Designing a nanobody against a Hyphomicrobiales Transfer Agent protein

How can a binder grip a surface rich in alanine, whose side chain offers only a methyl group? This site on the Transfer Agent protein from Hyphomicrobiales combines largely nonpolar stretches of helix with loops bearing polar and charged groups. A binder has to cover the former without stranding the latter away from water.

Target sequence: MANRHRGEIEAVLDGKPHVLCLTLGALAELEAAFGAEDLSALAKRFGEGRLSARDAIRVLGAGLRGAGAVIDDHQVAAMRAEHGAAGFAGIVSELLGATFGGSGG

Starting nanobody (VHH) sequence: QVQLVETGGGLVQAGGSLRLSCAASGRTDGIIIMAWFRQAPGTEREFVALIYDDGYTYYADSVKGRFVISRDNDKNMAYLQMNSLKSEDTAIYYCGATKYLLLGLGLKPGQYDYWGQGTQVTVSS

Computed backbone of the complex, before any changes:
């Protein structure tokens, strides 16, 4: 079971439960991918409340790797969630909420 | 780059029905969410219903059970079937669209990139 105090969440991907976590390493990965100078800039970018499909894959991949999965973004792009795009948006939102806390959305 | 055109508005008696259509043209590939908002005079544009490209829907509480949103991806169309209409449903109805995943419910107008010109719906008692 995922530990929300550590910023972990659990999500069903390809019909199987996965743990995701944006560790410091995962956050550094995302800072580089999004061109953010620091965690505050990264949090502000995500607070805009929308992501391209490609950027959602980056967030999901970083979260899966942060929780210990051996997976690249190509493999993440092929995964399925319940309710498709809405499901992925929900998983990303939950992950970011567990990481940055206090999301108003 | 994406143009949205609403049709189907008009005058209808309370308790009646109308069906709104939203036609998307231009570079329509990758539209993830289409939505209906409405605006009555002196108010802000308010959320009515949304639909994802895979068919997931969400409705404002005020219209739930009376309105049905649907989508034809092959024709790049979204529809709003409005049943059991009330005078408070009187508004200009706007179609919105985005190619982005929304982190939360797409309930705010600022979350959408493309808008139609609107179609008037007037419900008389």

Every structure and effect reported here rests on computation rather than measurement. Residues are numbered sequentially along each chain, not by an antibody scheme. All mutations are in the binder, and each variant is made from and compared with the running best, initially the starting nanobody.

1. What is the expected binding outcome of Y58N in CDR2 together with G106E in CDR3? Prediction: Probably improved binding. The starting nanobody cannot be placed reliably on the target, whereas this variant can. Neither Asn58 nor Glu106 keeps a steady contact with the target, so the contacts do not explain the gain, and neither mutation can be credited alone. Both are carried forward.

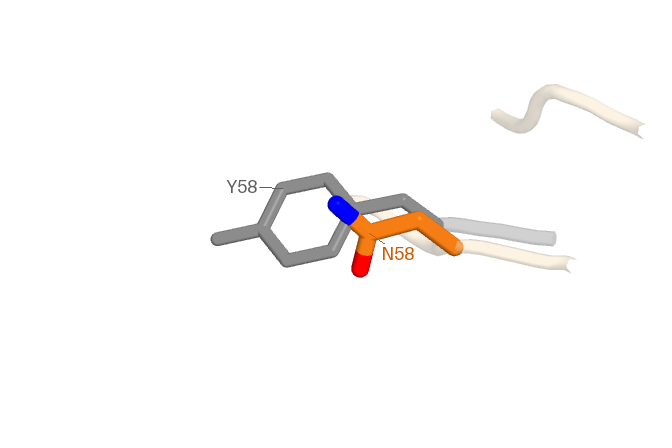
Y58N, with no target residue near enough to draw; close-ups show the old side chain in gray, the new one in orange and target residues in blue. Only one of the repeated predictions is pictured each time, with dashes for its possible hydrogen bonds; a bond that most other predictions lack is treated as absent in the text.

2. What's the binding verdict on L102N in CDR3? Prediction: Unfavorable, with much weaker binding. Leu102 rests against the target's Arg50, and with asparagine there the binder has no dependable placement. Arginine has a hydrocarbon stem beneath its charged tip, which leucine may cover better than a small polar amide can. The mutation is dropped.

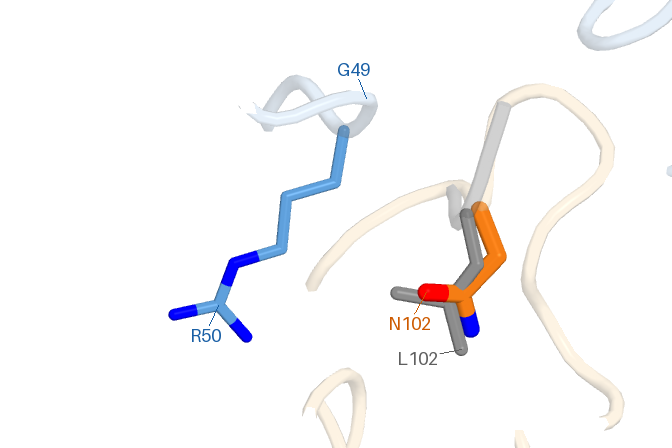
L102N beside target residues Gly49 and Arg50.

3. If we introduce D113F in CDR3, should we expect the binder to improve? Prediction: No, expect a steep decline. Asp113 forms a salt bridge with the target's Arg50, while the Phe113 variant yields no convincing complex. Phenylalanine cannot supply the negative charge, and losing that pairing is the likely cause. Asp113 stays.

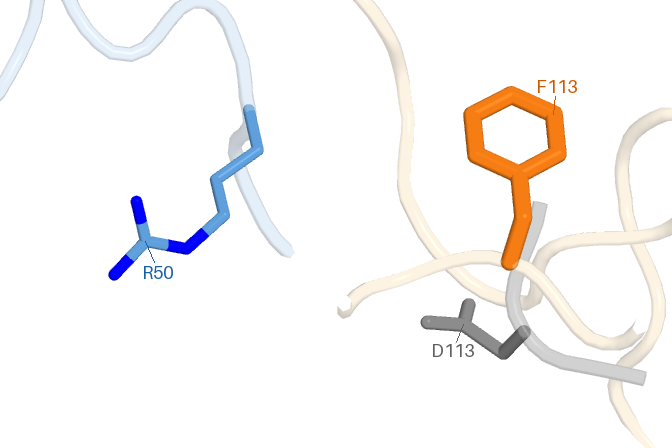
D113F beside target residue Arg50.

4. Verdict on L101F in CDR3? Prediction: Highly detrimental. Leu101 makes a backbone-to-backbone hydrogen bond with the target's Leu51 and lies against its Ala85 and Ala89, linking a loop to a helix. With Phe101, the binder's position becomes uncertain. Both side chains are hydrophobic, which suggests that size or shape matters here too. The running best is unchanged.

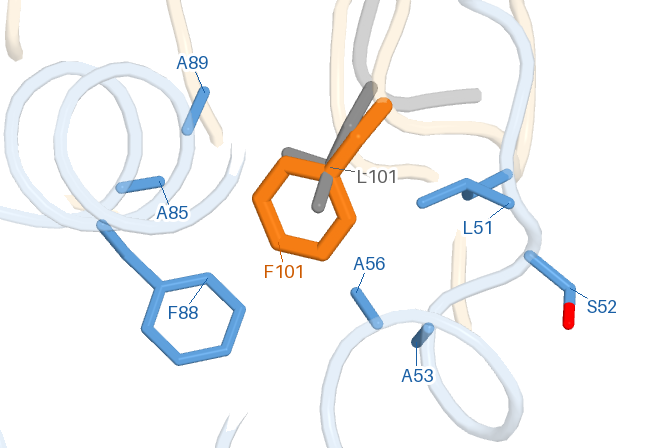
L101F among target residues including Leu51, Ala85, Phe88 and Ala89.

5. Could you tell me whether L101I with L102A, both in CDR3, makes this a weaker or a stronger binder? Prediction: A much weaker binder. The original leucines contact the target's Arg50, Leu51, Ala85 and Ala89, and no reliable arrangement emerges without them. Isoleucine branches closer to the backbone, and alanine offers Arg50 little surface. Either change could be responsible, and neither is kept.

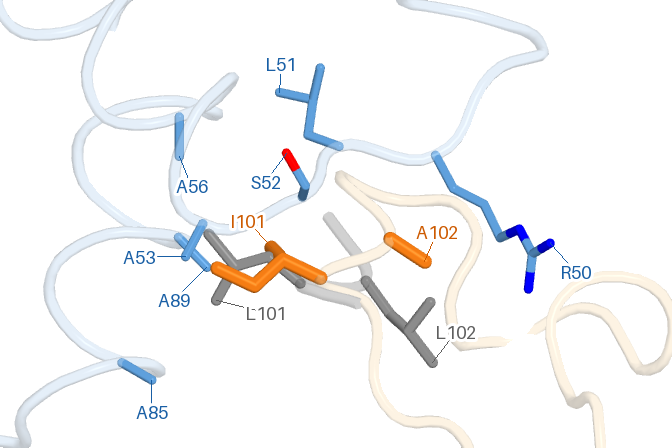
L101I and L102A with target residues including Arg50, Leu51, Ala85 and Ala89.

6. Would the Y52F variant, altered in CDR2, bind more weakly or more strongly than the running best? Prediction: Far more weakly, most likely. Tyr52 covers the target's helical Ala85 and Ala86, whose small side chains can let a ring approach closely. Phenylalanine lacks only the hydroxyl, yet the binder can no longer be positioned with confidence. Tyr52 shows no hydrogen bond to the target, so the contacts leave this loss unexplained. Tyr52 stays.

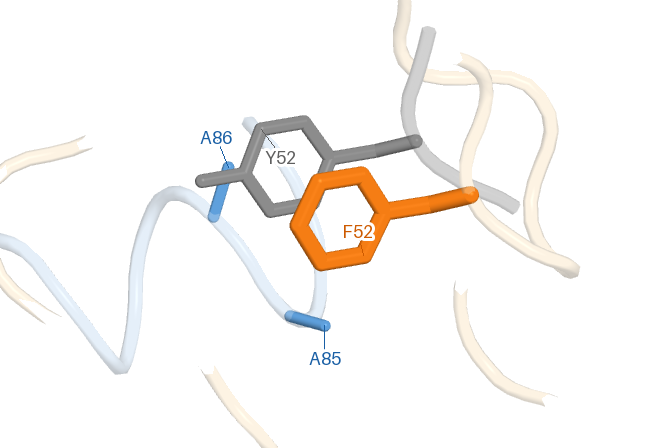
Y52F beside target residues Ala85 and Ala86.

7. What is the expected binding outcome of L101Y in CDR3? Prediction: Probably greatly diminished binding. Leu101 bonds to the backbone of the target's Leu51 and touches Ala85 and Ala89, but Tyr101 gives no trustworthy complex. Since phenylalanine also fares badly, the bulky, flat ring is a likelier problem than the hydroxyl. Leucine is retained.

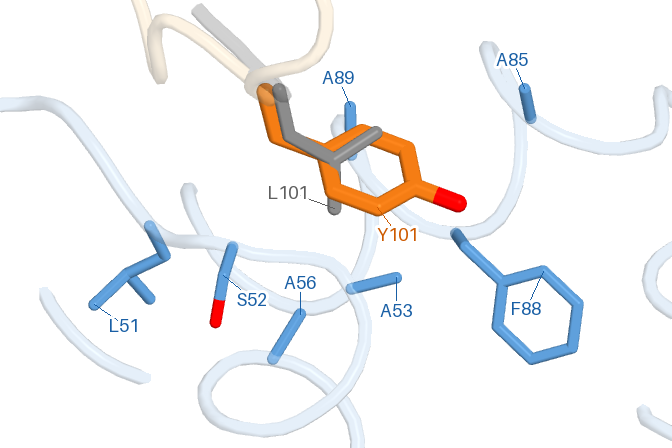
L101Y among target residues including Leu51, Ala85, Phe88 and Ala89.

8. What's the binding verdict on D54G in CDR2? Prediction: Favorable, with stronger binding. Asp54 hydrogen-bonds to the backbone of the target's Gly84, whereas Gly54 only grazes the neighboring His83. The binder's Tyr56 also loses its contact with His83. These losses do not explain a gain, though glycine may ease the loop's turn or spare the cost of stripping water from a carboxylate. D54G joins the running best.

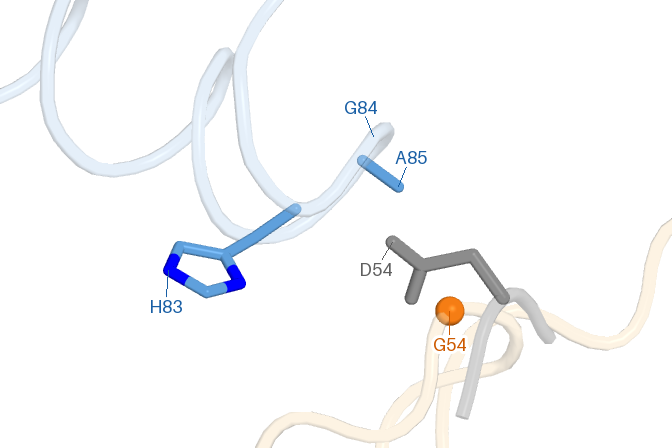
D54G near target residues His83, Gly84 and Ala85.

9. If we introduce L105G in CDR3, should we expect the binder to improve? Prediction: Yes, improvement expected. Leu105 leans on the target's Gly49, while Gly105 has no lasting contact. Elsewhere, the binder's Tyr56 regains the target's His83, and its Gln111 settles against the target's Arg50. Removing the side chain may let the loops seat better. L105G is carried forward.

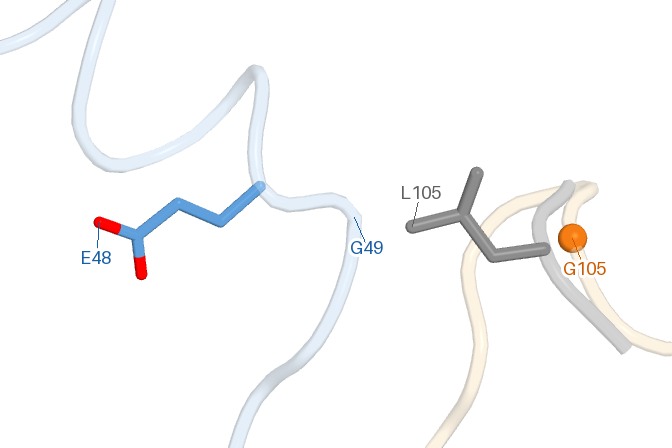
L105G near target residues Glu48 and Gly49.

10. Verdict on Y100N in CDR3? Prediction: Detrimental. Tyr100 lies along the target's loop at Arg50, Leu51 and Ser52. Asn100 still touches Arg50 and Leu51 but misses Ser52, and the binder's Tyr56 again parts from the target's His83. The shorter amide probably covers this loop less well than a broad ring does. Tyr100 stays.

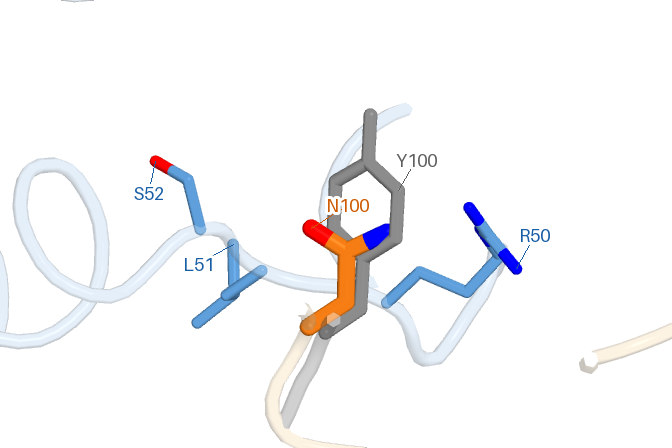
Y100N alongside target residues Arg50, Leu51 and Ser52.

11. Could you tell me whether Y52L in CDR2 strengthens or weakens binding? Prediction: It weakens binding greatly. Tyr52 sits over the target's Ala85 and Ala86, and with Leu52 the binding arrangement is uncertain. Taken with the phenylalanine result, this suggests that being hydrophobic is not enough at this position, even opposite alanines. The variant is set aside.

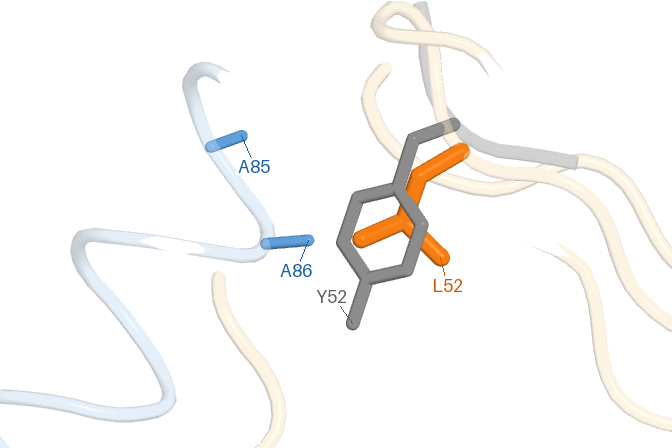
Y52L beside target residues Ala85 and Ala86.

12. Would a variant with L101F and Q111E, both in CDR3, bind more weakly or more strongly than the running best? Prediction: Far more weakly, most likely. In the running best, Leu101 bonds to the backbone of the target's Leu51 and nestles against Phe88 and Ala89. Phe101 keeps all this and also presses on the target's Leu51, Ala53, Ala56 and Ala85. Glu111 retains Gln111's backbone hydrogen bond to the target's Arg50 and replaces simple packing there with a salt bridge, while the binder's Tyr56 loses the target's His83. The added contacts do not explain the decline, although the ring may fit only with strain. Variant 4 casts suspicion on L101F, but the effect of Q111E alone is unknown. Neither is kept.

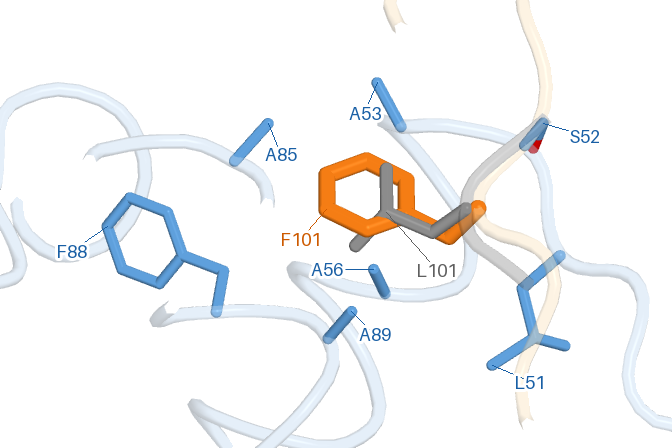
L101F among target residues Leu51, Ser52, Ala53, Ala56, Ala85, Phe88 and Ala89.

13. What is the expected binding outcome of Y100E with D113V, both in CDR3? Prediction: Probably sharply diminished binding. The mutations remove the ring lying along the target's Arg50, Leu51 and Ser52, as well as the aspartate paired with Arg50, and no credible complex results. A new negative charge at position 100 apparently cannot make up for these losses, though their shares cannot be separated. The running best stands.

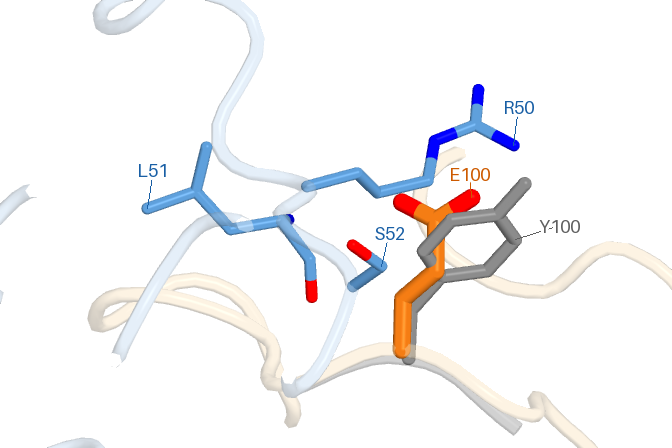
Y100E alongside target residues Arg50, Leu51 and Ser52.

14. What's the binding verdict on Y100K with L101Q, both in CDR3? Prediction: Unfavorable, with much weaker binding. Tyr100 and Leu101 together reach from the target's Arg50 loop to its Phe88 and Ala89, and their replacements leave the binder without a clear placement. Lysine may be repelled by Arg50, and glutamine would bring a polar amide into nonpolar surroundings. Either or both could matter, and both are dropped.

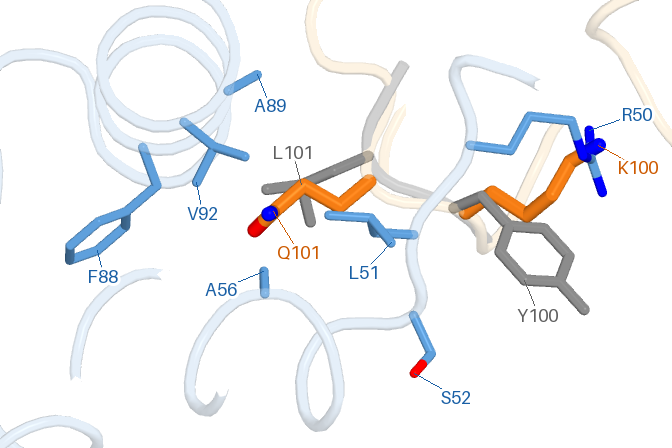
Y100K and L101Q laid onto the earlier design's pose, with target residues including Arg50, Leu51, Phe88 and Ala89.

15. If we introduce Y56L in CDR2 and L103S in CDR3, should we expect the binder to improve? Prediction: No, expect a large decline. Tyr56 touches the target's His83 and Ala86. Leu103 makes a backbone-to-backbone hydrogen bond with the target's Gly49 and fits against Gly49, Leu51, Ala89 and Val92. The variant cannot be placed reliably. Serine is probably too small and polar for that hydrophobic patch, but losing the ring at position 56 may also contribute. Both original residues stay.

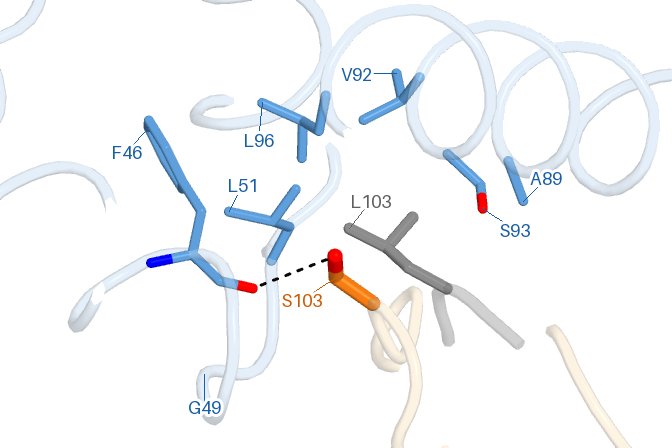
L103S among target residues including Gly49, Leu51, Ala89 and Val92.

16. Verdict on L107Y in CDR3? Prediction: Beneficial. Neither Leu107 nor Tyr107 touches the target consistently. Elsewhere, the binder's Leu101 gains contact with the target's Ala53, while its Gln111 stops packing against the target's Arg50. The effect may be indirect, through the shape of CDR3, but the contacts do not establish a cause. L107Y enters the running best.

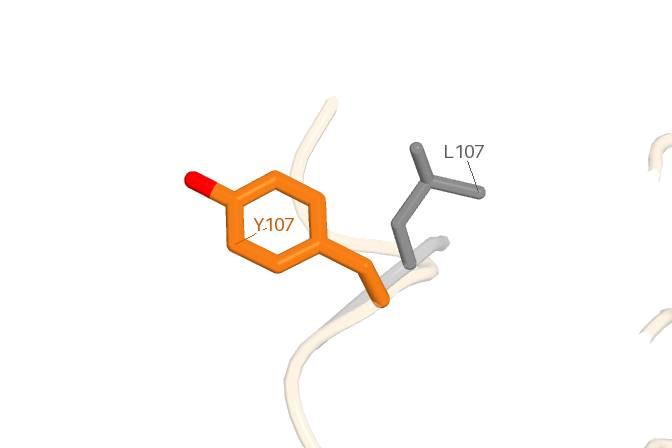
L107Y, with no target residue close enough to be drawn.

17. Could you tell me whether Y52F in CDR2 makes the present running best a weaker or a stronger binder? Prediction: A weaker binder. This time a complex is still modelled, with Phe52 covering the target's Ala85 and Ala86 as Tyr52 does, although the binder's Leu101 loses the target's Ala53. The decline is milder than in variant 6 but again suggests a role for the hydroxyl, one that the contacts at position 52 do not reveal. Tyr52 is retained.

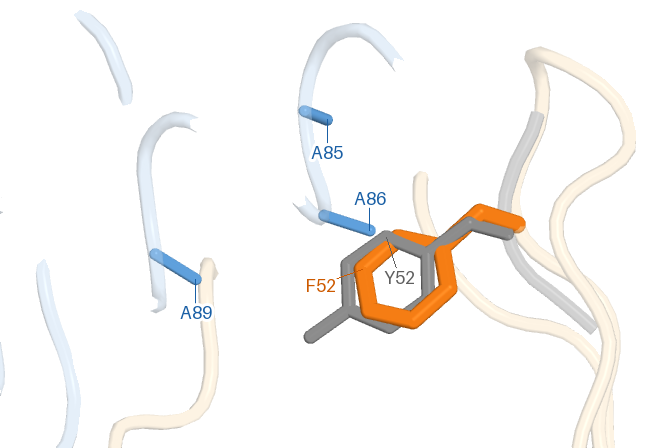
Y52F with target residues Ala85, Ala86 and Ala89.

The best design overall is variant 16, which carries D54G, Y58N, L105G, G106E and L107Y. It is predicted to bind far better than the starting nanobody, with moderate confidence in the modelled interface.

Final sequence: QVQLVETGGGLVQAGGSLRLSCAASGRTDGIIIMAWFRQAPGTEREFVALIYDGGYTNYADSVKGRFVISRDNDKNMAYLQMNSLKSEDTAIYYCGATKYLLLGGEYKPGQYDYWGQGTQVTVSS

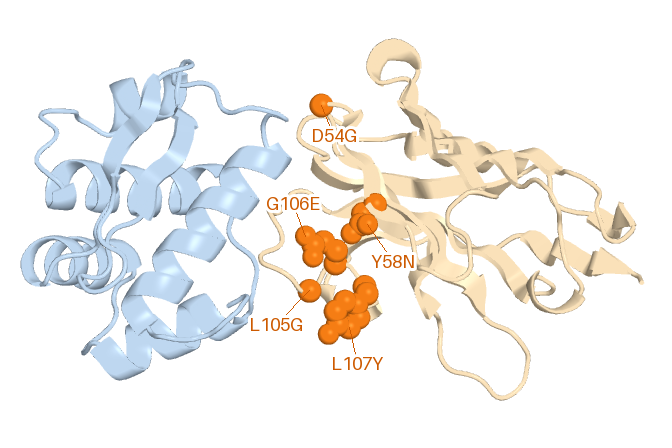
The whole final complex, with the target in pale blue, the binder in pale orange and side chains that differ from the start as orange spheres.

What, then, does this target want from a binder? The predictions favor a CDR3 that follows the target's loop from Gly49 to Ser52, pairing backbone with backbone through the binder's Leu101 and Leu103. Their aliphatic side chains reach the nonpolar target surface around Ala53, Phe88, Ala89 and Val92. Around the target's Arg50, the favored binder residues are a broad ring at Tyr100, a hydrophobic side chain at Leu102 and a negative charge at Asp113, with Gln111 adding hydrogen bonds to the target's Glu48 and Arg50. In CDR2, the predictions favor tyrosine specifically at position 52, over the target's Ala85 and Ala86, with Tyr56 covering the target's His83 and Ala86. The case for Tyr56, Leu103 and Gln111 is less direct, since none is mutated alone.

The predictions argue against aromatic rings at binder position 101, asparagine at 100 or 102, phenylalanine or leucine at 52, and a hydrophobic residue in place of Asp113. They favor keeping this core intact and making changes at its margins, where glycine suits positions 54 and 105 even though it gives up direct contact with the target.